# Editing a nanobody against Leptospira ribosomal protein bS16

A phenylalanine, the only one in Leptospira small ribosomal subunit protein bS16, lay in a loop at the nanobody's site, beside strands that mixed hydrophobic and charged side chains.

Target sequence: MVKIRLQRTGAKNNPHYRVVAADARSPRDGKFIDILGHYHPAEVKSQTVLDKEKILGWLSKGAQPTGTVLNLIKHEGIWAEYKQSLKK

Starting nanobody: QVQLVETGGGLVQPGGSLRLSCAASGFTFRLYDMGWARQVPGKGLEWVSYIDYRGNTYYQDSVKGRFTISRDNAKSTVYLQMNSLKPEDTAVYYCATDIIFRGGKPEFDSWGQGTQVTVSS

A model of the two together, with the target as the first chain:
């Protein structure tokens, strides 16, 4: 089972995250399949960068976003686009 | 699938320069941190330099001031400009990505085939 989750890459006082596709059995800090974006919660501008096409592709294959990632993809409008694609 | 192809290696005299190139494909290049590692004869693999997806650069102390890493996202290419080359820089140089940090040091999970750099009189 593939999850879309955050992987921490920043220092403890400057949190940076990769948004990754990873096997659910992989450790959170370990190997991943692909990088789908970045999340920098402490920044004022460009806090979130996502590859919409790749995320939609993984969702269509049944990848499960974690709660935090789901909030990011909803905020960026990607979840709405995914749900629209299911109506056809 | 990640594909990395290094070019630009060769034989050069001490004090000389070489520019290595790495053509990348099979992933969203602009989202990945990229780097170089080298296999020195008789020693293990060691990281040389990396450049994050935002363009910030990092160097091992032994190459700082002599080597410059850069990237061109439009061409999906990373470069290593090597100046003031020394015999101890002789190694197989690998382009690498999928960087994970352990103990504050970068480790790479995906590699190219490598290109030989030989610095000799």
């Amino acid at each position: 089972m593939v999850k879309i989750r955050l992987q921490r890459t920043g220092a403890k006082n400057n949190p940076h995250y990769r948004v990754v596709a990873a096997d659910a059995r992989s450790p959170r800090d370990g190997k991943f399949i692909d990088i789908l974006g970045h999340y920098h919660p402490a920044e004022v501008k460009s806090q979130t960068v996502l590859d919409k096409e790749k995320i939609l592709g993984w969702l269509s294959k049944g990848a499960q976003p974690t709660g935090t990632v789901l909030n990011l993809i909803k905020h960026e409008g990607i979840w709405a686009e995914y749900k629209q694609s299911l109506k056809k | 699938q990640v594909q990395l192809v290094e070019t630009g290696g060769g034989l050069v005299q001490p004090g000389g320069s070489l520019r290595l190139s790495c053509a990348a494909s099979g992933f969203t290049f602009r989202l990945y941190d990229m780097g170089w590692a080298r296999q020195v004869p008789g020693k293990g693999l060691e990281w040389v330099s990396y450049i994050d997806y935002r363009g910030n650069t990092y160097y091992q102390d032994s190459v700082k001031g002599r080597f410059t890493i850069s990237r061109d996202n439009a061409k999906s290419t990373v470069y290593l400009q090597m100046n003031s080359l020394k015999p101890e820089d002789t190694a197989v140089y690998y382009c690498a990505t999928d960087i994970i940090f352990r103990g504050g040091k970068p480790e790479f999970d995906s590699w190219g085939q490598g290109t030989q750099v030989t610095v000799s009189s």

All structures and binding changes here were computed predictions, with nothing measured at the bench. Numbering runs sequentially along each chain, without an antibody scheme.

The nanobody began with its three binding loops on the target. In CDR1, Thr28, Leu31 and Tyr32 met the target's strand from Asp34 to His38 and the nearby Asp51 and Lys54, while Asp33 paired with its Arg18. CDR2 reached the target's His38, His40 and Glu43, and CDR3 its Arg18, Gly30 and Phe32. Each design below edited the parent, meaning the best nanobody up to that point.

## Arginine 54 to tyrosine, isoleucine 100 to glycine

With both edits, the design ranked worse than the parent. In CDR2, Arg54 had contacted the target's His40 and formed a salt bridge with its Glu43; in CDR3, Ile100 had rested against its Gly30. Losing either the charge or the packing could have mattered, but no reliable pose emerged.

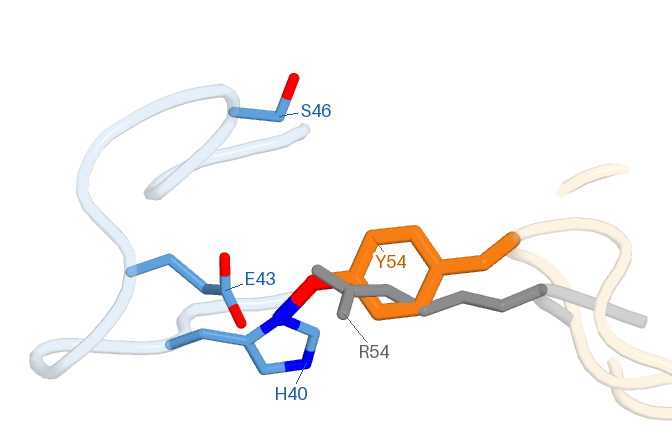
Arginine 54 to tyrosine near the target's His40, Glu43 and Ser46, with the old side chain gray, the new one orange and target residues blue. Each close-up shows one of several predicted models, with close polar atoms joined by dashes; the text counts only contacts that most of the models share.

## Tyrosine 53 to tryptophan, isoleucine 99 to tyrosine

This pair was predicted to stabilize the complex. In CDR2, Trp53 kept the target's His38 but traded its His40 for Val49, a hydrophobic partner suited to a larger ring. In CDR3, Tyr99 retained a backbone hydrogen bond to the target's Arg18 and added packing on its Phe32. Thr28 also gained hydrogen bonds to the target's Asp34. Both edits were carried forward, their separate contributions unknown.

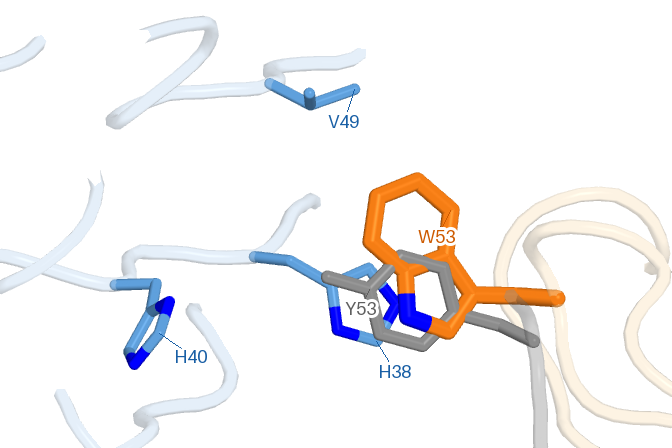
Tyrosine 53 to tryptophan, with the target's His38, His40 and Val49.

## Threonine 28 to valine

Predicted binding was far weaker. Thr28 had hydrogen-bonded to the target's Asp34 through both backbone and side chain, and packed against its Lys54. Valine has nearly the same shape without the hydroxyl, which suggested that this polar group mattered. The variant could not be placed confidently.

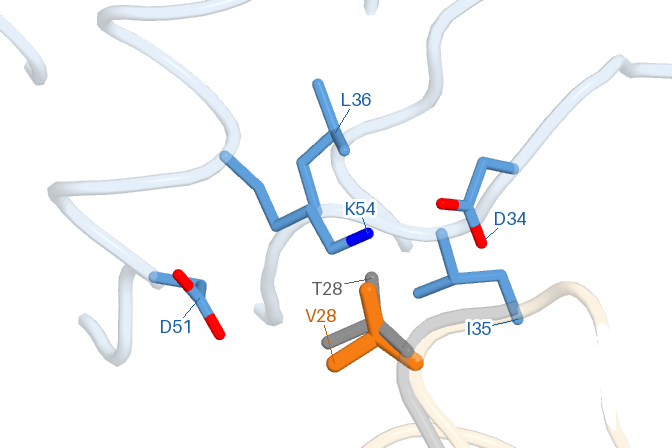
Threonine 28 to valine, with the target's Asp34, Asp51 and Lys54.

## Tryptophan 53 to leucine

The design underperformed badly in silico. Trp53 had spanned the target's His38 and Val49, whereas the leucine variant had no dependable pose. Leucine is also hydrophobic, so the broad, flat ring was probably what suited this surface.

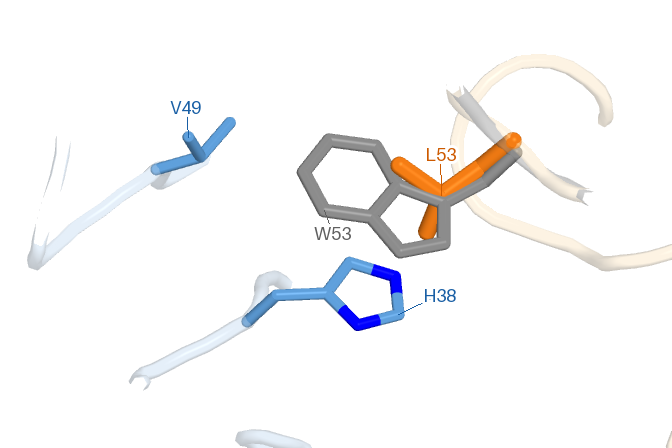
Tryptophan 53 to leucine, overlaid on the parent's pose beside the target's His38 and Val49.

## Tyrosine 99 to aspartate

The ranking was essentially unchanged, and the parent stayed. Asp99 still packed on the target's Phe32 and met its Arg18 through a salt bridge instead of a backbone hydrogen bond. Charged groups give up water to pair, which may explain the lack of gain.

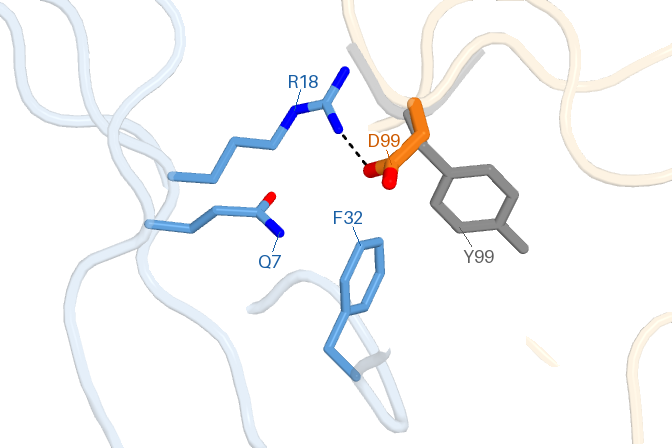
Tyrosine 99 to aspartate, with the target's Gln7, Arg18 and Phe32.

## Leucine 31 to valine, tyrosine 99 to asparagine

The predicted effect was strongly negative. Leu31 had lain across the target's Ile35, Leu36 and His38, and Tyr99 against its Phe32; the new pose was uncertain. Since position 99 had tolerated the similarly sized aspartate, the shorter valine was the likelier cause, though it was not tested alone.

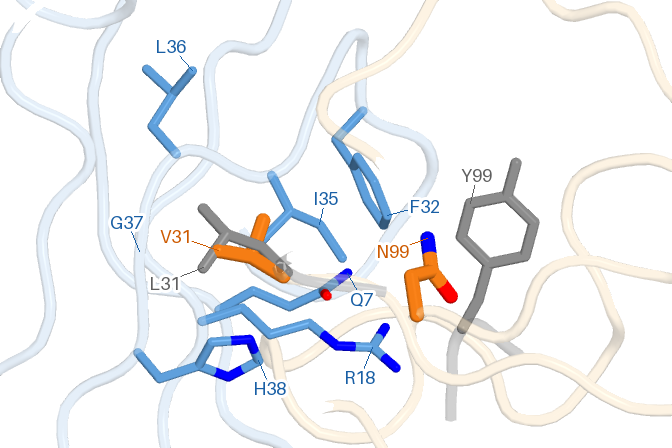
Leucine 31 to valine and tyrosine 99 to asparagine, overlaid on the parent's pose near the target's Phe32, Ile35 and His38.

## Arginine 30 to tryptophan

This CDR1 edit ranked better and entered the parent. Arg30 had formed a salt bridge with the target's Asp51. Trp30 hydrogen-bonded to that aspartate and also covered the target's Val49, while Leu31 regained contact with its Gly37. An indole offers both a hydrogen-bond donor and a nonpolar face, apparently a good match for this mixed patch.

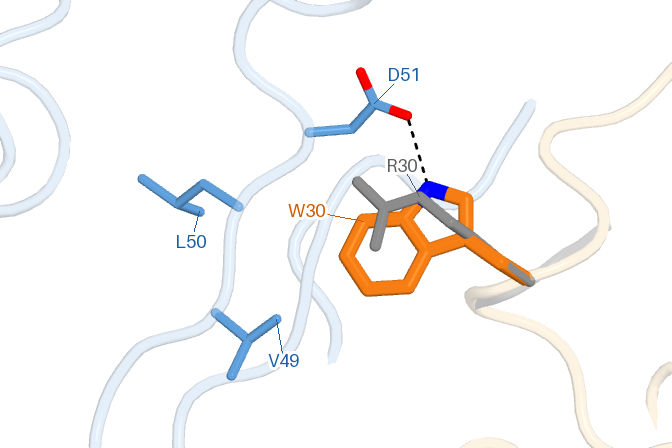
Arginine 30 to tryptophan, with the target's Val49, Leu50 and Asp51.

## Tyrosine 32 to phenylalanine

The edit was predicted to destabilize the complex. The nanobody's ring still packed on the target's Phe32 and Ile35, but the hydrogen bonds to its Asp34 and Ile35 backbone disappeared. Because only a hydroxyl had been removed, those bonds probably explained the loss.

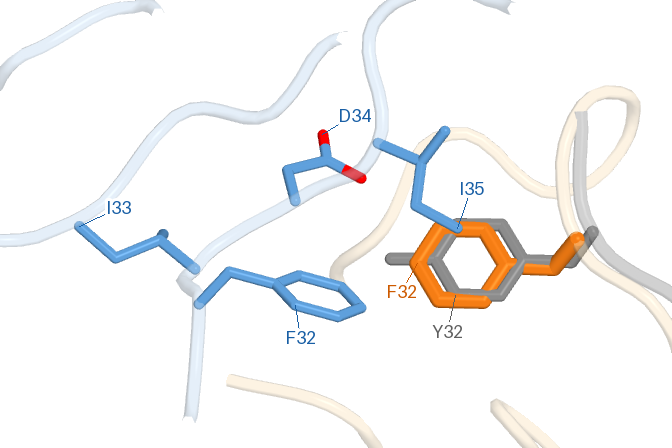
Tyrosine 32 to phenylalanine, with the target's Phe32, Asp34 and Ile35.

## Tyrosine 32 to arginine, arginine 54 to lysine

Together these ranked far worse. Arg32 kept the packing and formed a salt bridge with the target's Asp34, but lost tyrosine's bond to its Ile35 backbone. Lys54 of the nanobody lacked arginine's salt bridge to the target's Glu43. The new charge pair evidently did not offset the combined losses.

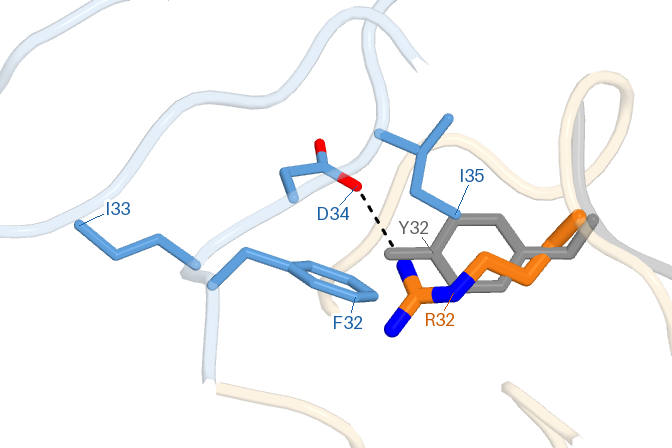
Tyrosine 32 to arginine, with the target's Phe32, Asp34 and Ile35.

## Aspartate 98 to alanine

The alanine design outperformed the parent in silico and replaced it. In CDR3, Asp98 had paired with the target's Arg18 and packed on its Phe32; Ala98 only grazed the arginine. The contacts did not explain the gain, though burying the carboxylate may have cost more than its salt bridge returned.

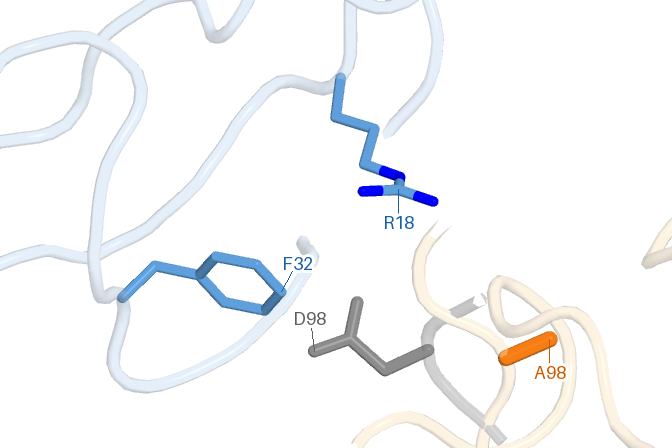
Aspartate 98 to alanine, with the target's Arg18 and Phe32.

## Threonine 28 to tyrosine, tyrosine 32 to arginine

Predicted binding was much weaker. Both original residues had hydrogen-bonded to the target's Asp34 and Ile35 backbone. A bulky ring and a long, charged side chain were unlikely to reproduce that geometry, although the pose was too uncertain to confirm this.

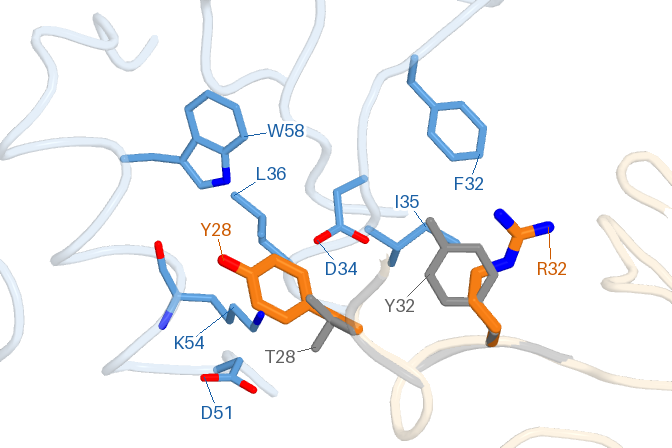
Threonine 28 to tyrosine and tyrosine 32 to arginine, overlaid on the parent's pose near the target's Asp34, Ile35 and Lys54.

## Leucine 31 to threonine

This edit was predicted to destabilize the complex severely, leaving no trustworthy pose. Leu31 had covered the target's Ile35 through His38, with its backbone bonded to the histidine. Threonine, like valine, is shorter and branches close to the backbone, so it probably could not fill the same space.

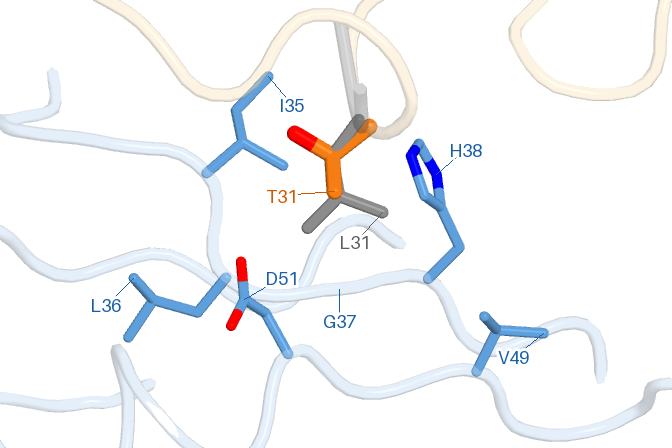
Leucine 31 to threonine, with the target's Ile35, Leu36, Gly37 and His38.

## Threonine 28 to valine, tyrosine 32 to threonine

The design ranked far below the parent. Valine removed one hydroxyl bonded to the target's Asp34, while threonine at 32 likely held the other out of reach and offered no ring for the target's Phe32. No pose was convincing, and since valine alone had already been costly, threonine's share was unclear.

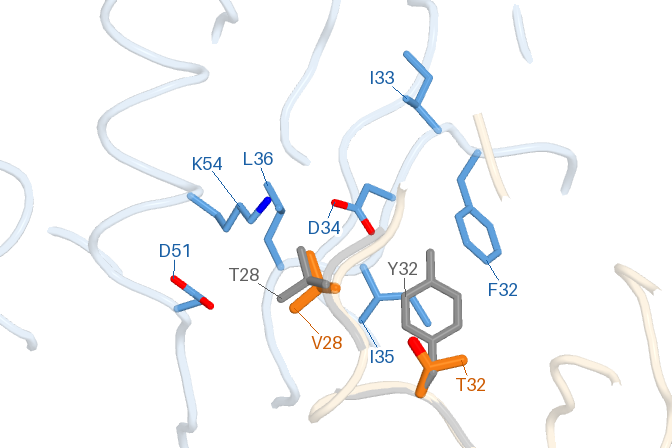
Threonine 28 to valine and tyrosine 32 to threonine, overlaid on the parent's pose near the target's Phe32, Asp34 and Ile35.

## Aspartate 52 to asparagine, tyrosine 58 to lysine

The predicted effect was positive, and both edits were kept. Neither CDR2 position touched the target consistently before or after, so contacts offered no explanation. A more positive net charge or a subtle change in loop shape might have contributed.

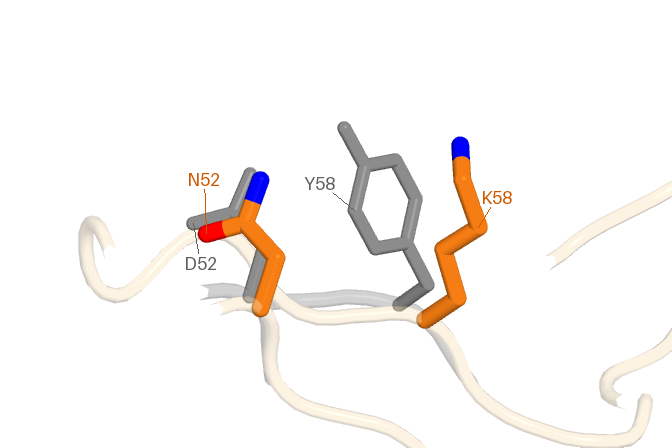
Aspartate 52 to asparagine and tyrosine 58 to lysine, with no target residue near enough to draw.

## Tryptophan 30 to arginine, tryptophan 53 to tyrosine

Restoring these starting residues made predicted binding far weaker. Arg30 recovered its salt bridge to the target's Asp51 and Tyr53 its hydrogen bond to the target's His40, but neither packed on Val49 as the tryptophans had. Covering that target valine seemed worth more than the recovered polar contacts.

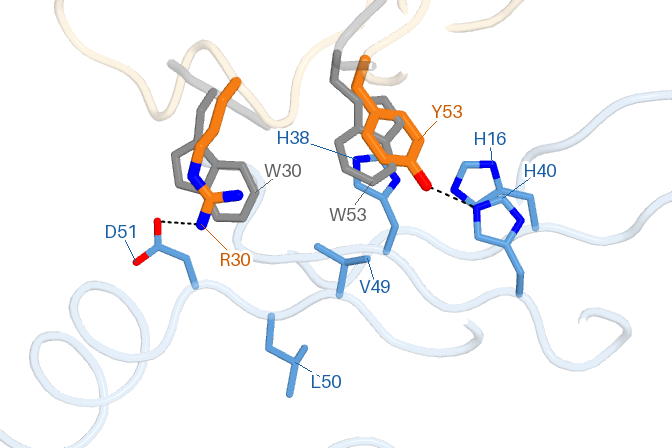
Tryptophan 30 to arginine and tryptophan 53 to tyrosine, with the target's His38, His40, Val49 and Asp51.

## Aspartate 33 to threonine

The design ranked much worse and lacked a credible pose. Asp33 had only brushed the target's Arg18 in the parent, too little to explain so large a loss. It may have supported CDR1's shape or attracted the arginine from a distance.

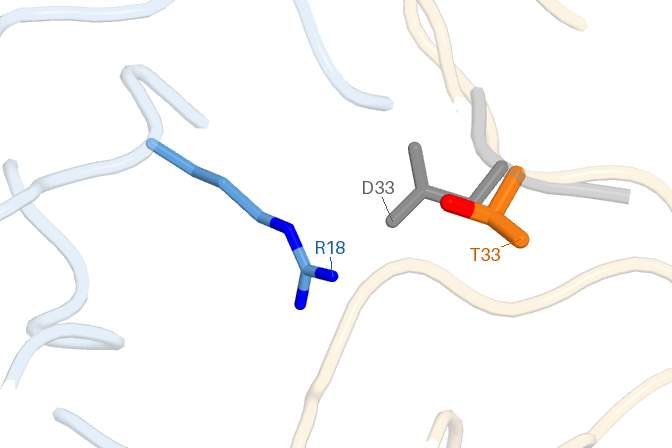
Aspartate 33 to threonine, overlaid on the parent's pose beside the target's Arg18.

## Tryptophan 30 to leucine, leucine 31 to lysine

This pair greatly underperformed in silico, with no reliable placement. Leucine could not supply Trp30's hydrogen bond to the target's Asp51, and lysine brought a charge where Leu31 had met the target's hydrophobic Ile35 and Leu36. Either could have been responsible.

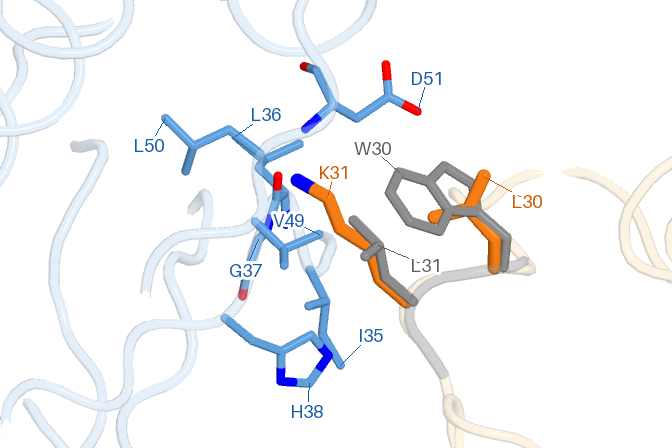
Tryptophan 30 to leucine and leucine 31 to lysine, overlaid on the parent's pose near the target's Leu36, Val49 and Asp51.

## Tryptophan 30 to histidine, leucine 31 to threonine

The predicted effect was sharply negative, and the pose uncertain. Histidine could in principle bond to the target's Asp51, but offered less ring than Trp30 to cover its Val49. Threonine at 31 had already caused a large loss alone, so histidine could not be judged separately.

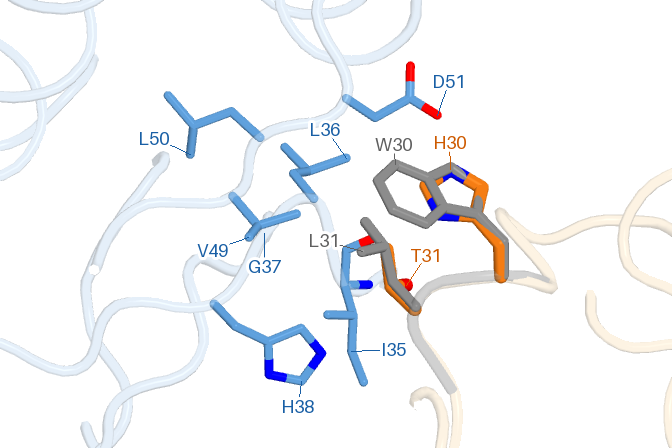
Tryptophan 30 to histidine and leucine 31 to threonine, overlaid on the parent's pose near the target's His38, Val49 and Asp51.

## The final design

The best design carried Trp30, Asn52, Trp53, Lys58, Ala98 and Tyr99. It ranked far better than the start, with a confidently predicted interface.

Final nanobody: QVQLVETGGGLVQPGGSLRLSCAASGFTFWLYDMGWARQVPGKGLEWVSYINWRGNTKYQDSVKGRFTISRDNAKSTVYLQMNSLKPEDTAVYYCATAYIFRGGKPEFDSWGQGTQVTVSS

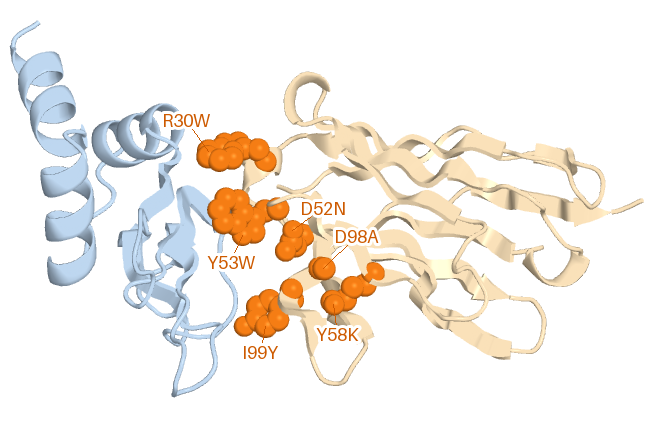
The final complex, with the target pale blue, the nanobody pale orange and side chains that differ from the start as orange spheres.

## What this target wants from a binder

The predictions favored a CDR1 closely fitted to the target's strand from Asp34 to His38. That meant a small hydroxyl-bearing side chain at nanobody position 28, leucine's hydrophobic reach at 31, and tyrosine's ring and hydroxyl at 32, with Thr28 and Tyr32 both bonding to the target's Asp34 and Ile35 backbone.

They also favored tryptophans at 30 and 53 to cover the target's Val49, one bonding to its Asp51 and the other packing on its His38. In CDR3, Tyr99 met the target's Gln7, Arg18, Asp29 and Phe32, although aspartate had ranked similarly there, and alanine was preferred to aspartate at 98. The pairing of Asn52 and Lys58 helped for unclear reasons.

The models argued against removing the hydroxyls at 28 and 32, shrinking Leu31 or the tryptophans, and assuming that the barely contacting Asp33 was dispensable. Nor did they reward salt bridges for their own sake: close packing and well-placed hydrogen bonds generally ranked better.